Substitutions in a minibinder against a Pseudomonas CdiI domain protein

Target, a CdiI immunity protein domain-containing protein from Pseudomonas: MKRQPKLSILRGLLFLFDIDNIDDVEREEMIASKNVNDEAELAELFDMLMRPEFTAYSDSDREWYVDTLIYYLGLEESFDSVFDKLTTYFDGEVEDRRKFMQVLLECLLRYQAEMK

Starting minibinder, 93 residues: GVDEEKLEELLARVKKLKQTANAGDQFMNRKGDKVPDELFLEIDEYKAILQDFRTTLSSPEVTEEDLDRIEAELDIVKPLVEDVIEKAKKKAQ

Predicted structure:
């Protein structure tokens, strides 16, 4: 049975940017150094921090995250319930939360394609 | 103001428990189909509750009543996080 899309798992996926994740000044500075509102810089940040973690997940869980993103981006979902439950090291606020998630989806699809 | 030592202690407890919950989440992600979806959803909900604690504790309007309430709620949430992780480990065997 195909897993049901769940908005809450995206909160878990983005926890790697959370201020309470892990104490690593170099990592914190790297996150803060990127303009998350610039698509190219955001993708670089995902490549550096998300790609290693995501590729270590099971095939089933990777598919679940991707399917969840596709499902909610296909709706009028704001993703506020995800972002409002994180405190991140980002230097500024994410100005367009849907665009952020679209870039994330594009990156995750690329990582999956690279694994084949 | 509030008891600053207690405030810092509670913030540290929230951070540590968020880290524990995330470690459980990462463990489950690596085990895939062996772990029921419900455990993923539970741990993500506990992380949201813990974030709400952090938000309250970080507010300039935090009160002594907030500190007492969050302390009691942490005592409840901690074993719930630990139970989810233990269940996940048993399912992954």
């Amino acid at each position: 049975m195909k897993r049901q899309p769940k908005l809450s798992i995206l909160r878990g996926l983005l926890f790697l940017f959370d201020i309470d994740n892990i104490d690593d000044v170099e990592r914190e500075e790297m996150i803060a150094s990127k303009n998350v509102n610039d698509e190219a810089e955001l993708a670089e940040l995902f490549d550096m921090l998300m790609r290693p973690e995501f590729t270590a997940y099971s095939d089933s869980d990777r598919e679940w995250y991707v399917d969840t993103l596709i499902y909610y981006l296909g709706l009028e979902e704001s993703f506020d319930s995800v972002f409002d439950k994180l405190t991140t090291y980002f230097d500024g606020e994410v100005e367009d939360r849907r665009k952020f998630m679209q870039v994330l989806l594009e990156c995750l699809l690329r990582y999956q394609a690279e694994m084949k | 103001g509030v008891d600053e030592e207690k405030l810092e202690e509670l913030l540290a407890r929230v951070k540590k428990l968020k880290q524990t919950a995330n470690a459980g989440d990462q463990f489950m992600n690596r085990k895939g189909d062996k772990v029921p979806d419900e455990l993923f959803l539970e741990i993500d909900e506990y992380k949201a509750i813990l974030q709400d604690f952090r938000t309250t504790l970080s507010s300039p309007e935090v009160t002594e009543e907030d500190l007492d309430r969050i302390e009691a709620e942490l005592d409840i949430v901690k074993p719930l996080v630990e139970d989810v992780i233990e269940k996940a480990k048993k399912k992954a065997q």

The site combined helical surfaces of the target, including Ser8, Phe15, Asp61, Trp64 and Lys85, with loops carrying Arg3, Lys6, Asp20 and Tyr57. The binder met it with helices 1 and 2. Nothing was measured, and every structure and effect on binding was predicted by a model. Each trial was compared with the reference, the best design up to that point. Below, residues belong to the binder unless assigned to the target.

Trial 1. The leucine 41 to isoleucine variant showed essentially unchanged predicted binding. Both isomers rested against target Lys6 from helix 2, so moving the branch point apparently mattered little. The starting design remained the reference.

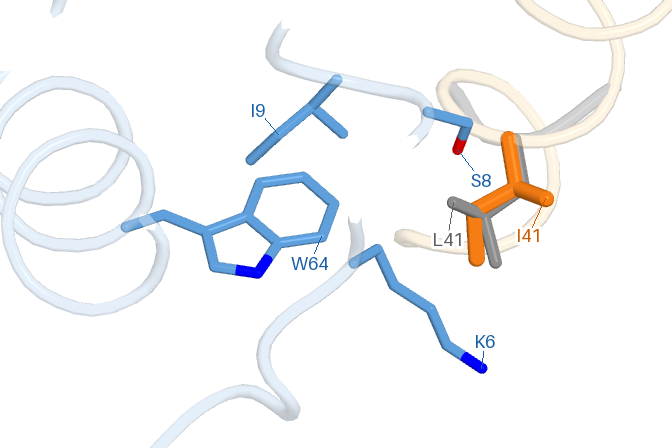
Leucine 41 to isoleucine near target Lys6, Ser8, Ile9 and Trp64, with the old side chain gray, the new one orange and target residues blue. These views use one predicted model apiece and draw its polar contacts as dashes; the text goes by what most predictions agree on, which may be fewer bonds.

Trial 2. Lysine 15 to tyrosine with glycine 32 to serine greatly worsened predicted binding. In helix 1, Lys15 had lain against target Asp20 and formed a salt bridge with target Asp23, while Gly32 had grazed target Ser58 and Asp61. The variant could not be placed reliably. Lost charge pairing or crowding at position 32 could have been responsible, and both substitutions were dropped.

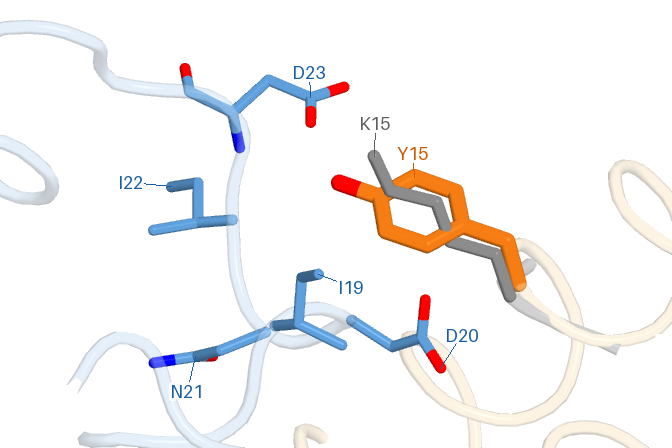
Lysine 15 to tyrosine, laid onto the earlier design's pose, near target Asp20, Asn21 and Asp23.

Trial 3. Given phenylalanine 40 to tyrosine, the binder was expected to bind the target better. The helix 2 ring kept its contact with target Asp61 and Trp64 and gained a hydrogen bond to that aspartate. A hydroxyl plausibly suited this partly aromatic, partly polar patch. The variant became the reference.

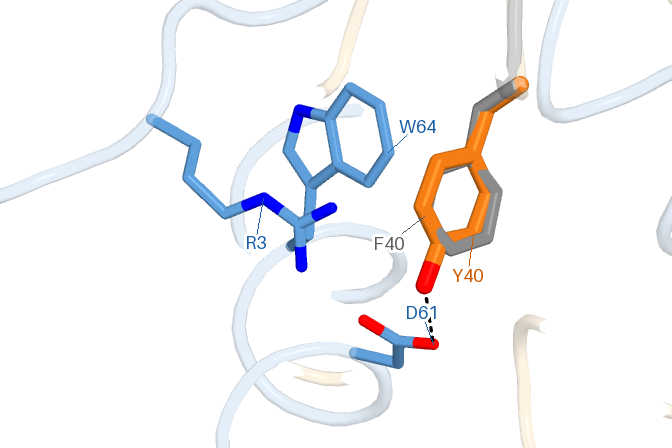
Phenylalanine 40 to tyrosine beside target Arg3, Asp61 and Trp64.

Trial 4. The alanine 72 to valine variant performed on par with the reference in the model. Neither side chain on helix 3 made lasting contact with the target. A salt bridge appeared elsewhere, between Glu45 and target Arg11, without evident benefit, and Ala72 was kept.

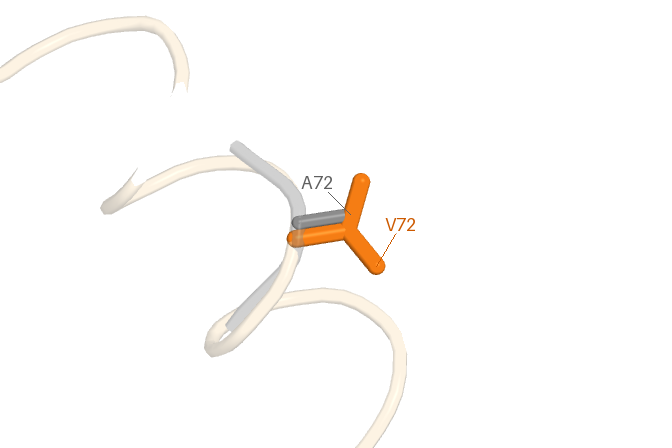
Alanine 72 to valine, with no target residue close enough to be drawn.

Trial 5. With aspartate 52 to tyrosine, the variant was predicted to bind more weakly than the reference. Asp52 in helix 2 had formed a salt bridge with target Lys85, whereas the neutral ring found no stable partner. Lys47 also left target Phe15. New links from Asn29 to target Tyr57 and from Asp44 to target Arg11 apparently did not compensate, and Asp52 stayed.

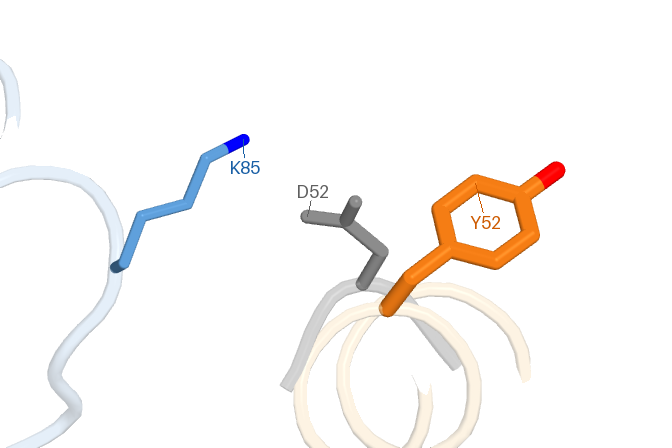
Aspartate 52 to tyrosine beside target Lys85.

Trial 6. Adding aspartate 37 to leucine and glutamine 51 to glutamate made computed binding much weaker. In helix 2, Asp37 had paired with target Arg3 and touched target Trp64. Gln51 had lain along target Lys85 and Leu86 and hydrogen-bonded to target Thr87. The variant's position was uncertain, but leucine could not form a salt bridge, and glutamate would bring negative charge toward target Asp18 and Asp20. Either may have been costly, and neither was kept.

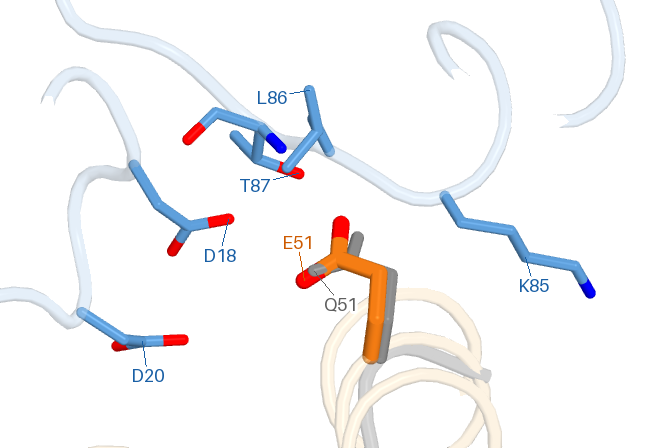
Glutamine 51 to glutamate, laid onto the earlier design's pose, near target Asp18, Asp20, Lys85, Leu86 and Thr87.

Trial 7. The glutamine 19 to phenylalanine variant showed reduced predicted binding. From helix 1, the amide had hydrogen-bonded to the target backbone at Asp20 and Asn21, while the ring only leaned on target Asn21. This loop seemed to prefer a polar partner for its exposed backbone, and Gln19 was retained.

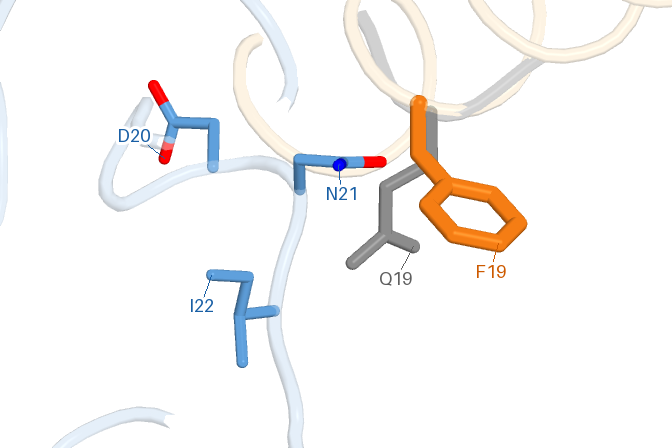
Glutamine 19 to phenylalanine beside target Asp20, Asn21 and Ile22.

Trial 8. Tyrosine 40 to aspartate worsened modelled binding. Aspartate still reached target Trp64, but it replaced the hydrogen bond to target Asp61 with a close approach of like charges. Repulsion and the missing ring probably outweighed a new bond from the Gly32 backbone to target Asp61. Tyr40 stayed.

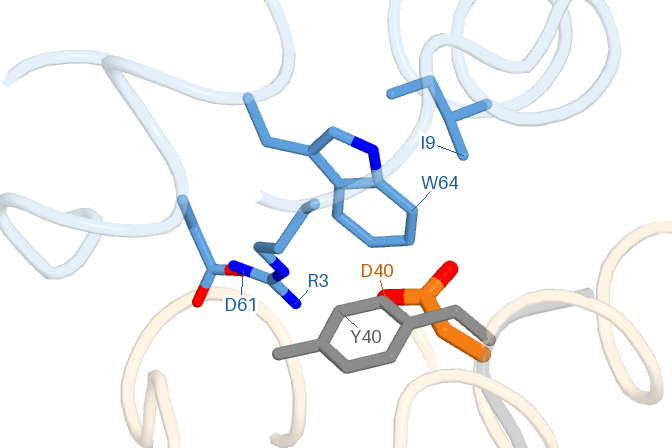
Tyrosine 40 to aspartate near target Ile9, Asp61 and Trp64.

Trial 9. Given asparagine 22 to tyrosine and arginine 54 to leucine, the binder was expected to bind far worse. Asn22 in helix 1 had touched target Phe15. Arg54 in helix 2 had lain against target Ile19 and formed a salt bridge with target Asp20. No dependable arrangement emerged, so crowding by tyrosine and loss of the positive charge both remained possible causes. The pair was discarded.

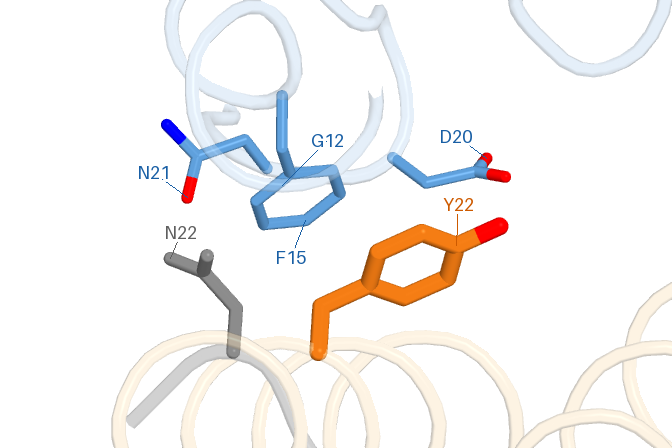
Asparagine 22 to tyrosine near target Gly12, Phe15, Asp20 and Asn21.

Trial 10. The aspartate 44 to leucine variant performed better than the reference in the model. Asp44 in helix 2 had touched only target Ser8. Leucine also reached target Ile9, and its backbone hydrogen-bonded to target Arg11, suggesting that a nonpolar side chain fitted this helical face better than a carboxylate. Tyr40 shifted from target Asp61 to target Ile9, Asn29 gained hydrogen bonds to target Ser58 and Asp61, and Ala48 left target Lys85. The variant became the reference.

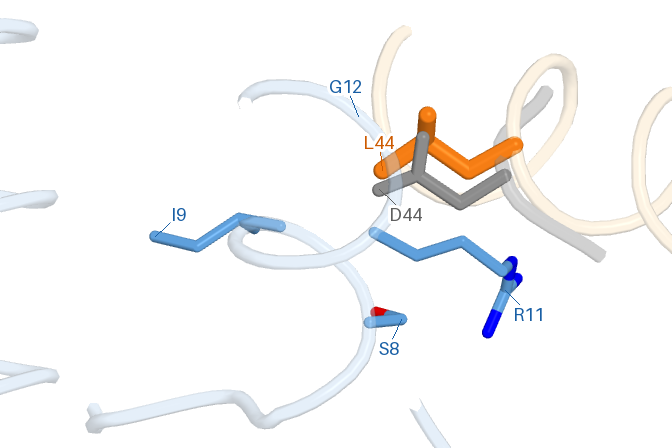
Aspartate 44 to leucine beside target Ser8, Ile9, Arg11 and Gly12.

Trial 11. With lysine 18 to arginine, the variant was predicted to bind more weakly. The helix 1 arginine preserved contact with target Phe15 and salt bridges to target Asp18 and Asp20, and added a hydrogen bond to the backbone of target Lys85. However, Asn29 lost its recently gained bonds and Gln51 left target Leu86. The larger group may have shifted the binder, since its own contacts did not explain the decline. Lys18 was kept.

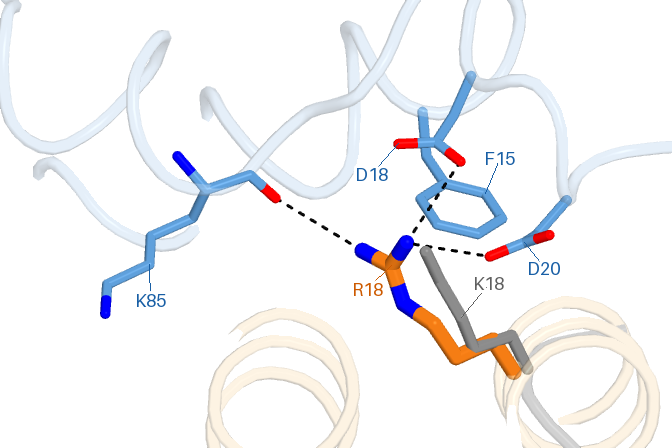
Lysine 18 to arginine among target Phe15, Asp18, Asp20 and Lys85.

Trial 12. Adding glycine 32 to threonine and leucine 41 to serine made computed binding much weaker. Serine hydrogen-bonded to target Lys6 but gave up leucine's nonpolar contact with target Lys6 and Trp64. Thr32 found no lasting partner, and nearby Asn29 lost hydrogen bonds to target Ser58 and Asp61. Threonine may have pushed the backbones apart, although its effect was not isolated. Neither substitution was retained.

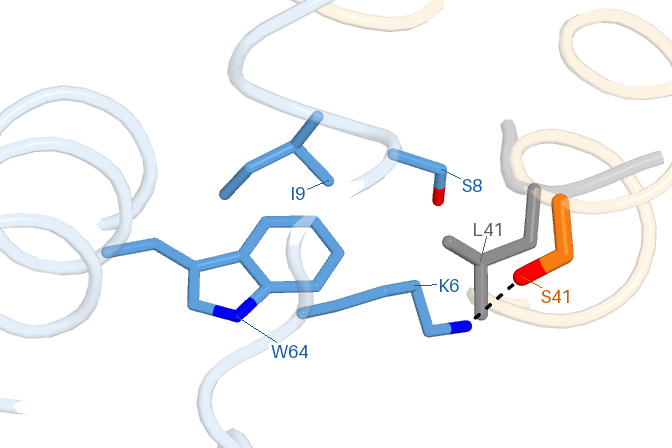
Leucine 41 to serine near target Lys6, Ser8, Ile9 and Trp64.

Trial 13. The variant with lysine 15 to asparagine and aspartate 52 to glutamine showed greatly reduced predicted binding. It could not be positioned with confidence. Neutral amides could not reproduce the salt bridges from Lys15 to target Asp23 and from Asp52 to target Lys85, which offered a likely explanation. Both charges were kept.

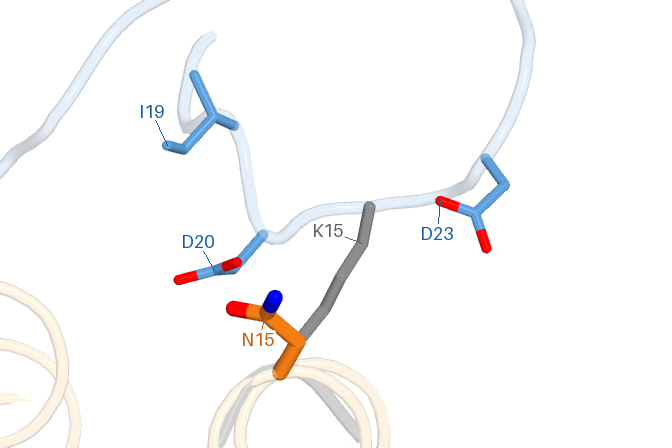
Lysine 15 to asparagine, laid onto the earlier design's pose, near target Ile19, Asp20 and Asp23.

Trial 14. Tyrosine 40 to phenylalanine with leucine 41 to glutamate left modelled binding about the same. The ring stayed against target Ile9 and Trp64 but lost the hydrogen bond that Tyr40 made to target Tyr65 in this reference. Glu41 left target Trp64 and formed a salt bridge with target Lys6, while Asn29 lost its bond to target Asp61. Gains and losses may have cancelled, and the reference stood.

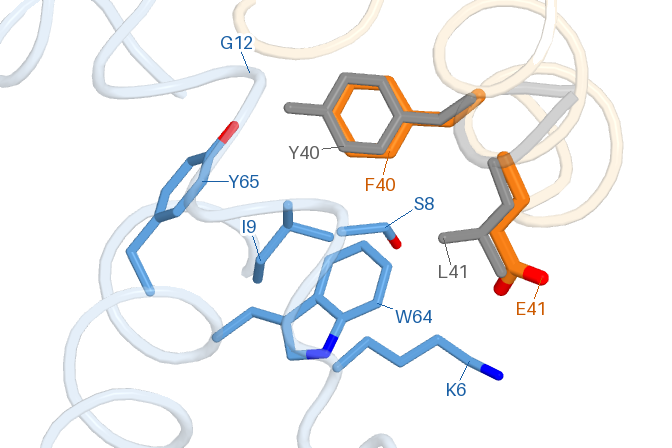
Tyrosine 40 to phenylalanine and leucine 41 to glutamate near target Lys6, Ile9, Trp64 and Tyr65.

Trial 15. Given methionine 28 to isoleucine, the binder was expected to bind much as before. Both helix 1 side chains only skimmed target Asp61, consistent with a peripheral position. Asp33 switched its hydrogen bond from target Ser60 to Ser58, and Asn29 lost a backbone bond to target Ser58. Met28 stayed.

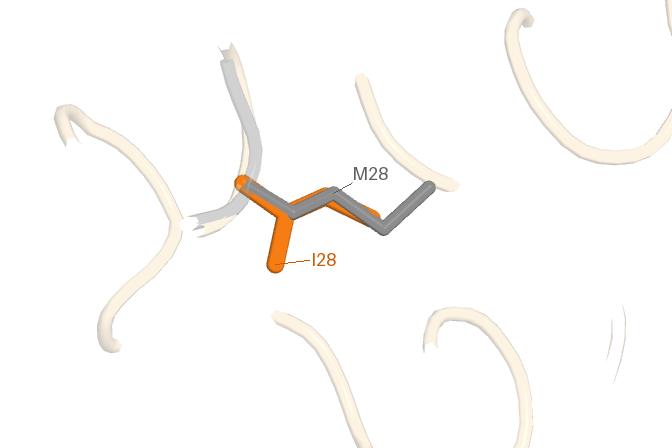
Methionine 28 to isoleucine, with no target residue close enough to be drawn.

Trial 16. The leucine 41 to tyrosine variant performed far worse than the reference in the model. Tyrosine held neither target Lys6 nor Trp64, and Asn29 lost hydrogen bonds to target Ser58 and Asp61. Because isoleucine and glutamate had been tolerated here, the bulky ring seemed a likelier problem than its polarity. It was not carried forward.

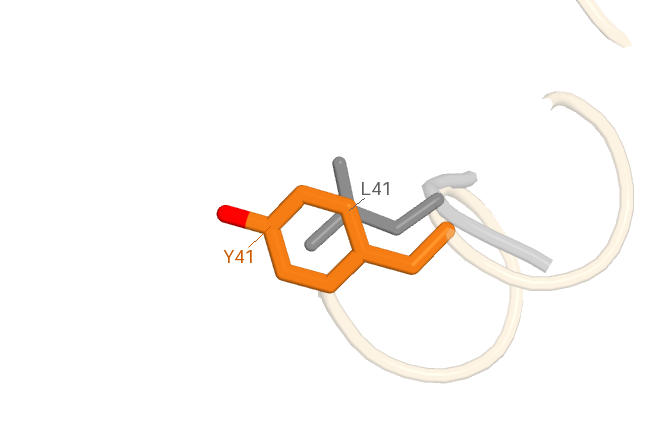
Leucine 41 to tyrosine, with the old binder laid onto the new pose and no target residue close enough to be drawn.

Trial 17. With leucine 41 to isoleucine and lysine 47 to methionine, the variant was predicted to bind more tightly. Ile41 kept target Lys6 but left target Trp64. Met47 in helix 2 lay against target Phe15 as lysine had, perhaps offering the ring a better, uncharged surface. Tyr40 moved from target Ile9 back to its hydrogen bond with target Asp61, while Asn29 and Asp33 lost bonds to target Asp61 and Ser60, respectively. Isoleucine alone had been neutral in trial 1, hinting at a role for methionine, but that was on an earlier reference. Both substitutions entered the new reference.

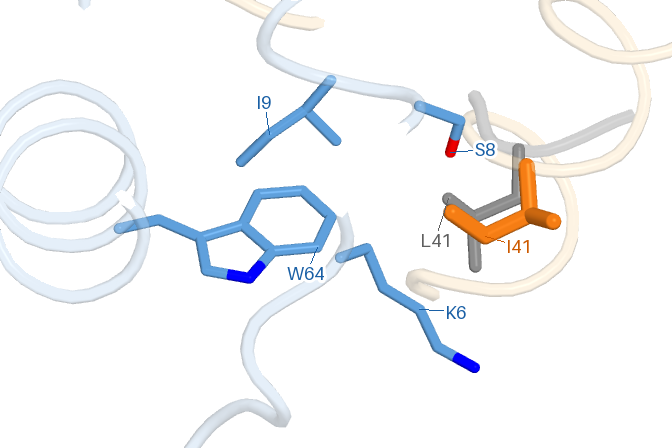
Leucine 41 to isoleucine near target Lys6, Ser8, Ile9 and Trp64.

Trial 18. Adding lysine 15 to histidine and glutamate 45 to arginine made computed binding much weaker. The model found no reliable placement. Histidine, shorter and mostly neutral, was a poor candidate for the salt bridge to target Asp23. Glu45 in helix 2 had brushed target Arg11, so arginine risked repulsion there. The effects could not be separated, and both substitutions were dropped.

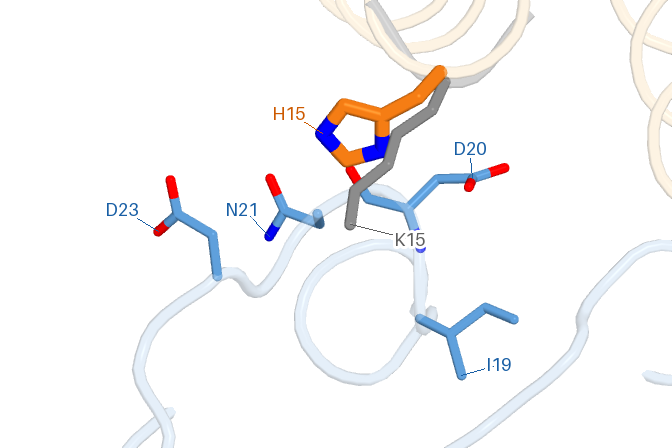
Lysine 15 to histidine, laid onto the earlier design's pose, near target Asp20, Asn21 and Asp23.

Trial 19. The variant with glutamine 26 to asparagine and tyrosine 40 to tryptophan showed reduced predicted binding. Gln26 in helix 1 had lain against target Tyr57 and hydrogen-bonded to it, but the shorter amide hardly reached it. Trp40 spread across target Ile9, Asp61, Trp64 and Tyr65 without hydrogen-bonding to the aspartate. Arg30 gained contact with target Ala56, and Asp33 regained target Ser60. The broader contact apparently did not offset the lost bonds, though neither substitution could be singled out. The reference stood.

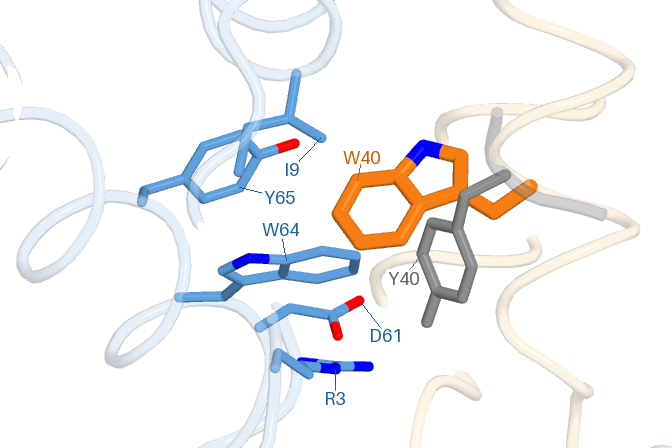
Tyrosine 40 to tryptophan among target Ile9, Asp61, Trp64 and Tyr65.

The best design was that of trial 17, carrying Tyr40, Ile41, Leu44 and Met47, all in helix 2. Its interface was modelled with confidence, and its predicted binding was far better than that of the starting design.

Final minibinder: GVDEEKLEELLARVKKLKQTANAGDQFMNRKGDKVPDELYIEILEYMAILQDFRTTLSSPEVTEEDLDRIEAELDIVKPLVEDVIEKAKKKAQ

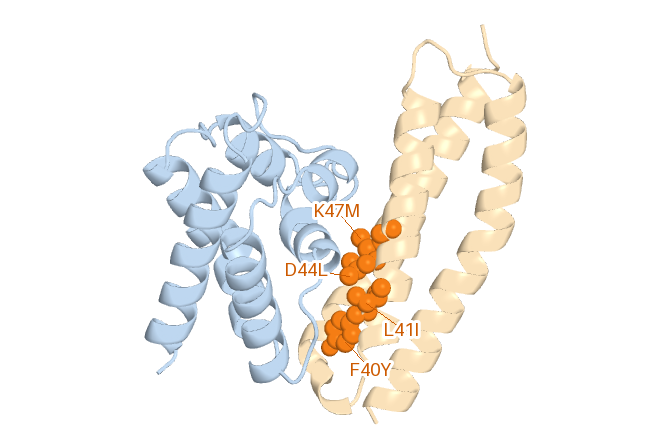
The final complex, with the target pale blue, the binder pale orange and side chains that differ from the start as orange spheres.

The predictions favored a largely nonpolar stripe along helix 2: an aromatic ring at 40, preferably tyrosine, against target Asp61 and Trp64; a medium-sized side chain at 41 against target Lys6; leucine at 44 against target Ser8 and Ile9; and probably methionine at 47 against target Phe15.

Around this stripe, they favored keeping complementary charges. Lys15, Lys18 and Arg54 faced the target's acidic loop from Asp18 to Asp23, while Asp37 and Asp52 paired with target Arg3 and Lys85. The amides of Gln19, Gln26, Asn29 and Gln51 supplied hydrogen bonds. Support for Lys15, Gln26, Asp37, Gln51 and Arg54 came only from paired substitutions, and Asn29 was never varied.

The predictions argued against negative charge at 40, aromatic rings at 19, 41 or 52, arginine at 18 and, less certainly, replacing Gly32. Conservative substitutions at 28 and 72, at or beyond the edge of the site, offered no predicted gain.